# A minibinder against the acetolactate synthase small subunit

The target was the small subunit of acetolactate synthase from Alphaproteobacteria, or possibly one domain of it. Its binding site spanned a helix, an exposed strand and a neighbouring surface near the C-terminus.

Target sequence: MPNQKKEKHTISVLVNDEPGALARVIGLFSGRGYNIDSLTVAPVNLSKKYSRIIIVTSGTKMIIEQIIHSLERLIQVKKVIDLTPDNSTNERELALIKIFLRNNNSVLLKKLIKKYKAKLIFNNSRKYAFEITNSPDIINSFISELNKIGTIDVSRTGLIAILKN

Starting 79-residue binder: MSERTRRRLQYLLFLIVEAVERGDLRRARRYIRRIARVARRAGLNVFIDVDEDNFHYQFDFISPDVILHYNLKMRGYRQ

The predicted pose of the binder on its target:
Amino acid sequence: MPNQKKEKHTISVLVNDEPGALARVIGLFSGRGYNIDSLTVAPVNLSKKYSRIIIVTSGTKMIIEQIIHSLERLIQVKKVIDLTPDNSTNERELALIKIFLRNNNSVLLKKLIKKYKAKLIFNNSRKYAFEITNSPDIINSFISELNKIGTIDVSRTGLIAILKN
Amino acid sequence: MSERTRRRLQYLLFLIVEAVERGDLRRARRYIRRIARVARRAGLNVFIDVDEDNFHYQFDFISPDVILHYNLKMRGYRQ
Repeated sequence: MPNQKKEKHTISVLVNDEPGALARVIGLFSGRGYNIDSLTVAPVNLSKKYSRIIIVTSGTKMIIEQIIHSLERLIQVKKVIDLTPDNSTNERELALIKIFLRNNNSVLLKKLIKKYKAKLIFNNSRKYAFEITNSPDIINSFISELNKIGTIDVSRTGLIAILKN
Repeated sequence: MSERTRRRLQYLLFLIVEAVERGDLRRARRYIRRIARVARRAGLNVFIDVDEDNFHYQFDFISPDVILHYNLKMRGYRQ
């Protein structure tokens, strides 16, 4: 099928987080040419044994099936779930952004804060910090515009989504 | 961004994680510098936050057409 539609999928991978487990998951994507648009990893709360990996990848339906099957075969992988929501409104990301403004760009900054509905956390002289919760694309647009008017520092959660069922 | 660049960034991410899992933080730092260089040469905005004491590594590589985000809260290494 020469024109199969590529779709963005969010995949949750629960791993027994022994040394090498995360590298094997990432190595699977690297070695087989699968895309990683976003990857987050954290220990599962209260458990020191398991970690959860959230992977956003792009591919055809066939490629996504291959990815899931390949992940399920890894010894350290306990569970693989495709979290891809029906509706993009079920996806969110939070970012904390600091900016040190170049020049006197405070008017432009205030316009960007209003446009993106960012919440000011603090400001001190030409240093500002914001919180923004939105889709990753909108957060990326905000970061890109801020980078034009100052030096920025970003901490972001990565994509989270609510399962429909 | 070219598929070659994407593969190179993903391979460097693998090398960083492998180094951290082995406790070779000097090697991890070398690969972190390299992934940043590759991303910048590809025209991406690069944002990196490293907390070695807690094994937290965050990478954002962003342009109008590309969004790559890697946020790794790792358990550390086995001695």

The binder's first helix lay against target L22, A23 and I26 and the loop around target N35. Its third strand paired with target D37 to V41, and its second met target V154 and R156. Below, residues belong to the binder unless assigned to the target.

All structures and effects were computed rather than measured, with each effect resting on a model's rating of the predicted interface. Each variant was compared with its parent, the best design up to that point.

## 1. E21→I and R75→D

This pair was predicted to weaken binding greatly. E21, in the first helix, had hydrogen-bonded to the backbone of target G20, L22 and A23, whereas isoleucine merely rested against target P19. In the C-terminal loop, D75 lost the salt bridge that arginine had made with target D17. Either loss could have been responsible.

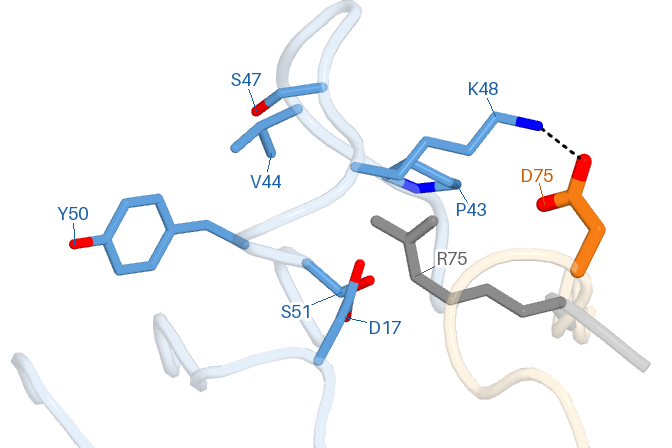
R75→D near target D17, P43 and Y50, with the old side chain gray, the new one orange and target residues blue. Each close-up shows one of several predicted models, with close polar atoms joined by dashes; the discussion ignores those that don't recur across predictions.

## 2. L68→Y and R78→L

Much weaker binding was predicted for this variant. L68, in the third strand, had touched target D37, and R78, in the terminal loop, had touched target P19. The variant could not be placed reliably on the target, so the cause remained unclear.

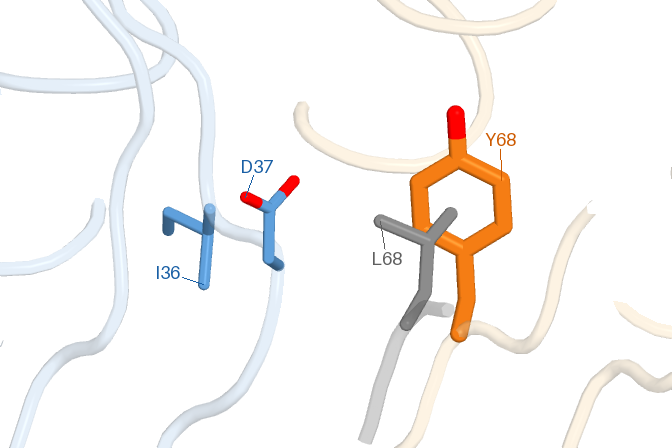
L68→Y beside target I36 and D37.

## 3. F14→W, E21→N and L68→R

Together, these substitutions were predicted to weaken binding severely. F14, in the first helix, had fitted against the small target residues A23 and G27, where tryptophan may have been too bulky. Asparagine, shorter and neutral, may have missed the backbone bonds of E21. With no dependable model of the complex, neither idea could be checked, nor could the role of R68.

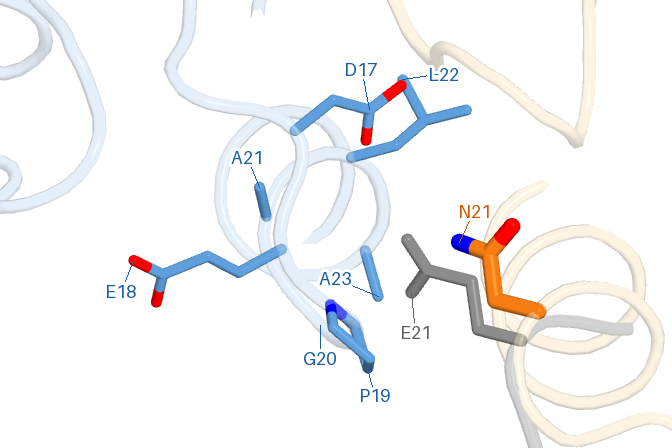
E21→N, laid onto the parent's pose, near target G20, L22 and A23.

## 4. Y11→R, D60→L and K73→L

Predicted binding was essentially unchanged, and the parent was retained. Position 11 only grazed target S30 with either side chain. In the second strand, L60 exchanged contact with target R156 for target V154. In the third, L73 kept the pairing with target V41, a main-chain bond that needs no particular side chain.

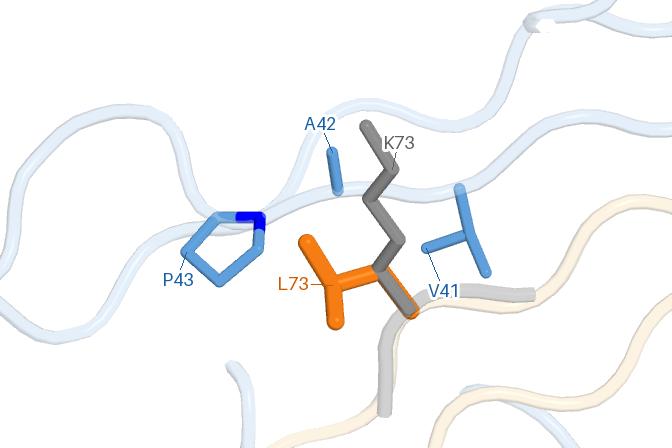
K73→L alongside target V41, A42 and P43.

## 5. S63→G and K73→Q

These substitutions were predicted to strengthen binding, and both were carried forward. Position 63, in the second strand, had no consistent target contact before or after. Q73 kept the backbone bond to target V41 while its packing shifted from target A42 to P43. E21 also gained a bond to the backbone of target A21, but these small changes did not clearly explain the gain.

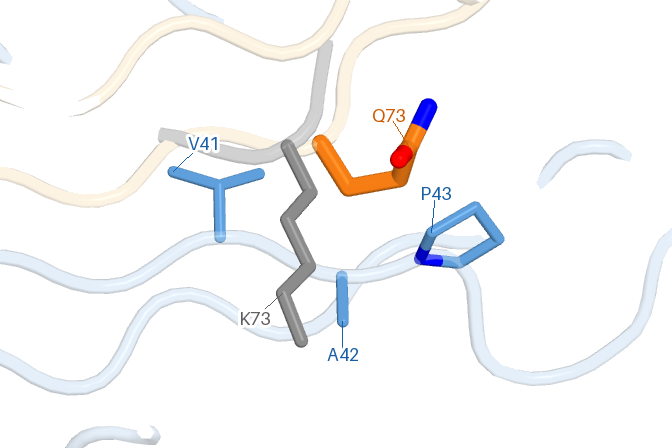
K73→Q alongside target V41, A42 and P43.

## 6. Q10→E, L13→I and D60→N

Predicted binding strengthened, making this variant the parent. In the first helix, E10 kept a backbone hydrogen bond to target I36 but lost that to target Y34, and I13 still met target I26. N60 bonded to the backbone of target V154, which aspartate had scarcely reached. Meanwhile R7 gained bonds to target Y34 and N35. The added polar contacts plausibly helped, though no substitution could be credited alone.

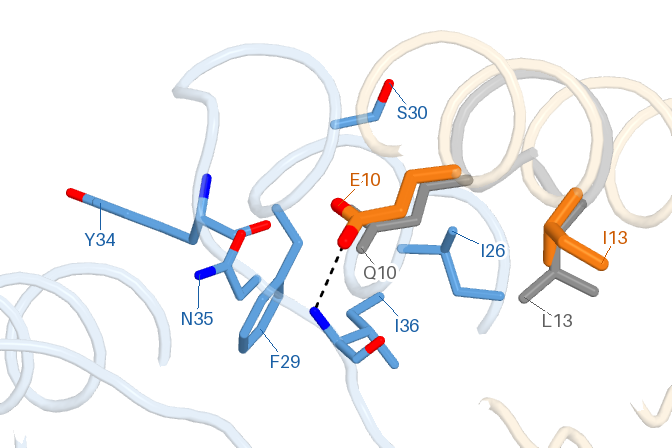
Q10→E and L13→I near target I26, Y34, N35 and I36.

## 7. R7→P, F14→D and E21→R

The model predicted that this combination would weaken binding sharply. It gave no trustworthy bound arrangement, but each change had a chemical liability. Proline could distort the helix and could not replace R7's bonds to target G33, Y34 and N35. Aspartate brought charge to a nonpolar contact, and arginine reversed the charge at position 21.

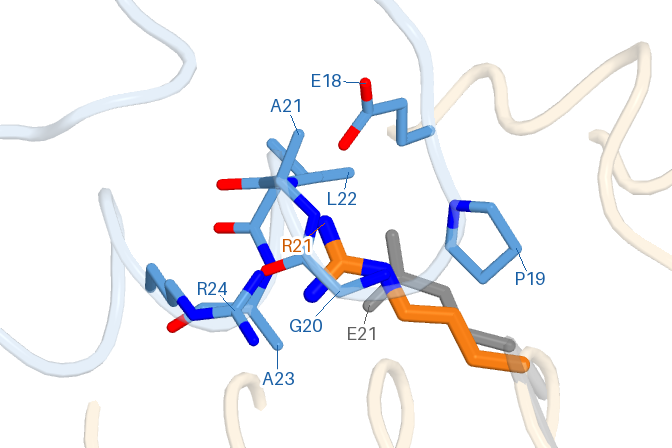
E21→R, superimposed on the parent's pose, near target G20 to R24.

## 8. E10→F and F14→R

This variant was expected to bind far more weakly. F10 touched a broad patch, including target I26, F29 and L39, but gave up the bond to the backbone of target I36. R14 lost the ring's contact with target A23, and R7 lost its bonds to the target loop. The extra packing apparently could not compensate.

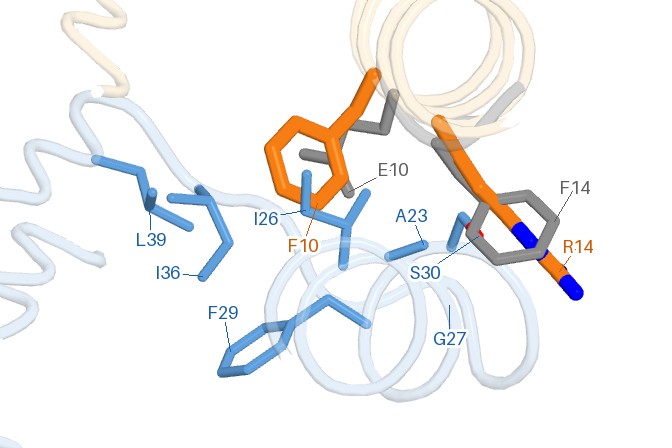
E10→F and F14→R among target A23, I26, F29 and I36.

## 9. F47→T and Q58→E

The pair was predicted to strengthen binding and passed into the parent. T47, in the first strand, still touched target D153 but left target V154, which I62 now contacted. E58, in the second strand, kept glutamine's bonds to target S155 and the backbone of target R156, and added packing against the serine. Its negative charge may have suited the nearby arginine, although no salt bridge appeared and the two substitutions were not tested separately.

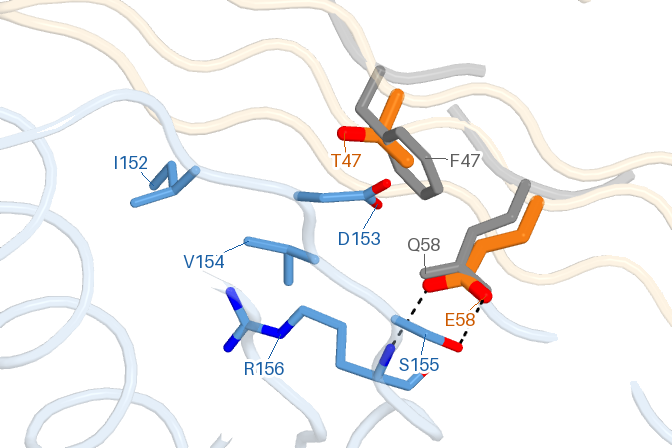
Q58→E and F47→T beside target D153 to R156.

## 10. V17→I, E21→F and N45→H

Predicted binding weakened considerably. V17, in the first helix, had nestled among target L22, A23 and I26, but the larger isoleucine reached only the leucine. F21 traded backbone hydrogen bonds for contact with target P19. Since H45, in the first strand, preserved the bond to target I152, the helix substitutions seemed the likelier cause.

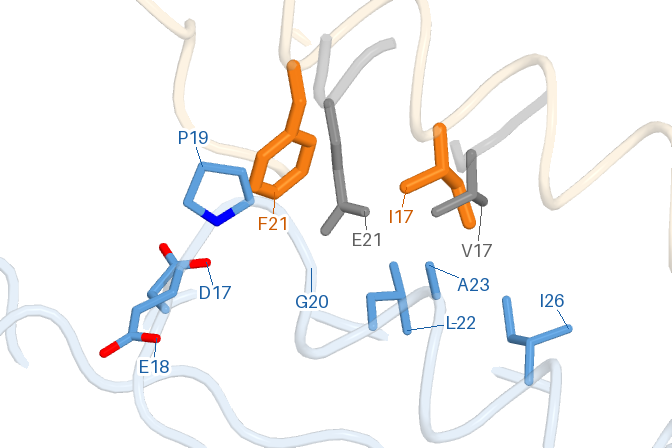
E21→F and V17→I near target P19, L22, A23 and I26.

## 11. F14→L and E21→K

These changes were predicted to weaken binding substantially. K21 replaced a like-charge approach to target D17 with a salt bridge, yet lost the backbone bonds. L14 shifted from target A23 and G27 to target I26, which I13 no longer touched. The new charge pair was apparently worth less than the contacts surrendered.

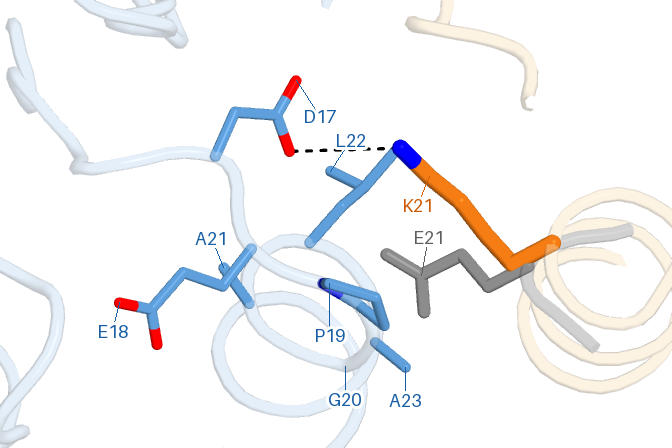
E21→K near target D17, G20, L22 and A23.

## 12. I13→Q and Y77→F

A large loss of predicted binding followed. Q13 still lay against target I26, but now set a polar amide against a hydrocarbon. In the terminal loop, F77 did not maintain tyrosine's contact with target P19. R6 and R7 also lost bonds to the target loop, suggesting that the helix sat less well.

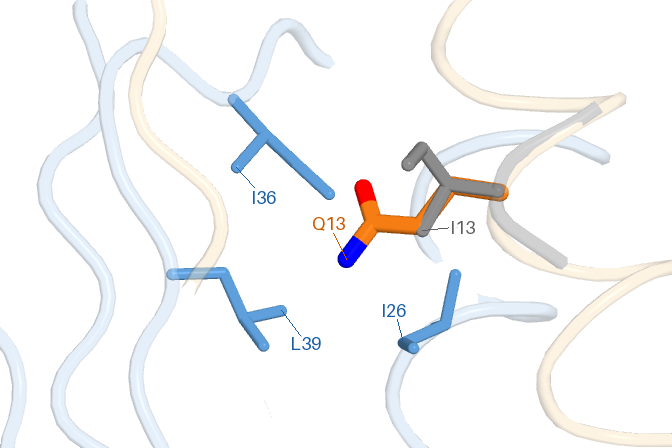
I13→Q among target I26, I36 and L39.

## 13. R7→W, E21→R and I62→K

This set was predicted to weaken binding drastically. I62, in the second strand, had occupied a largely nonpolar patch formed by target I143, N147, I152 and V154, probably a poor setting for lysine. The hydrogen bonds of R7 and E21 were also at risk, but the variant's placement was too uncertain to show what happened.

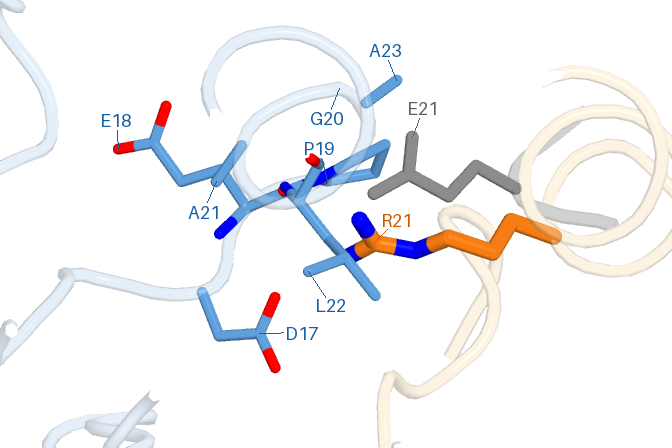
E21→R, overlaid on the parent's pose, near target D17 to A23.

## 14. E21→K, N45→K and E58→F

Computed binding was far weaker than the parent's. K21 touched target P19 and G20 without glutamate's hydrogen bonds. F58 likewise lay against target R156 without bonding, and N60 lost its hold on target V154. K45 kept the bond to target I152, so the polar losses elsewhere offered the better explanation.

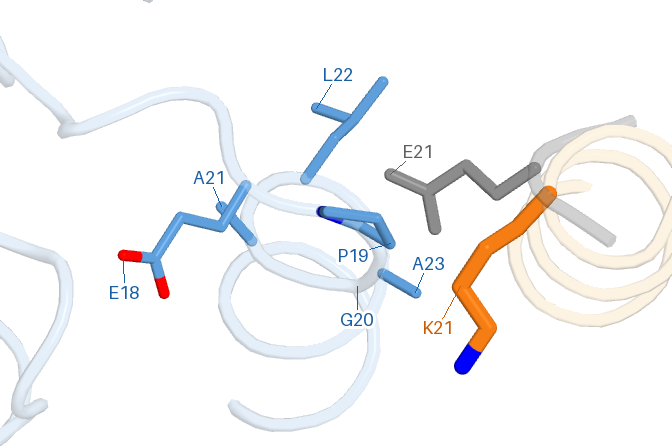
E21→K beside target P19, G20 and A23.

## 15. L68→A, Y70→A and R78→M

These substitutions were predicted to weaken binding greatly. In the third strand, A68 only brushed target D37, and A70 kept contact with target L39 but lost target I36. H69, between them, lost its bond to the backbone of target R156. Position 78 had no stable contact in either form, suggesting that the strand depended on side-chain bulk as well as backbone pairing.

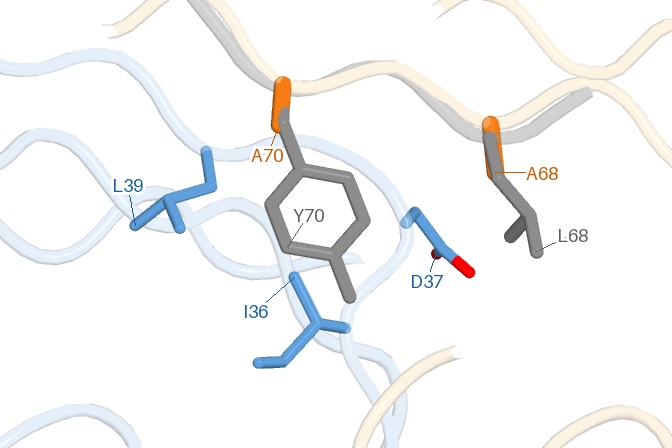
Y70→A and L68→A beside target I36, D37 and L39.

## What the target wants from a binder

The best design was variant 9, which carried Q10→E, L13→I, F47→T, Q58→E, D60→N, S63→G and K73→Q. Its interface was modelled with confidence, and it was predicted to bind far more strongly than the starting design.

Final sequence: MSERTRRRLEYLIFLIVEAVERGDLRRARRYIRRIARVARRAGLNVTIDVDEDNFHYEFNFIGPDVILHYNLQMRGYRQ

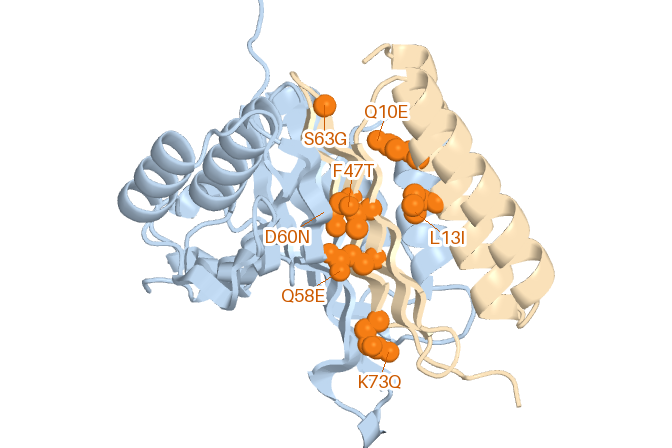
The final complex, with the target pale blue, the binder pale orange and side chains that differ from the start as orange spheres.

The predictions favor a helix presenting nonpolar I13, F14 and V17 to the target surface from L22 to G27, with R6, R7 and E10 hydrogen-bonding to the adjoining loop. They also favor glutamate at position 21, which probably caps the exposed backbone amides at the start of the target helix despite the nearby charge of target D17. Every variant that replaced E21 or F14 fared far worse, though always with other substitutions present.

Along the strands, the predictions favor backbone pairing through H69, N71 and Q73, supported by substantial side chains at 68 and 70. Hydrogen-bonding E58 and N60 suit target V154 to R156, with nonpolar I62 beside them and R75 reaching target D17 from the terminal loop. Positions 11, 47, 60, 63 and 73 accepted changes. The predictions argue against putting polar groups on the nonpolar contacts, trimming the paired strand to alanine, or exchanging hydrogen bonds to the target backbone for extra bulk or a salt bridge.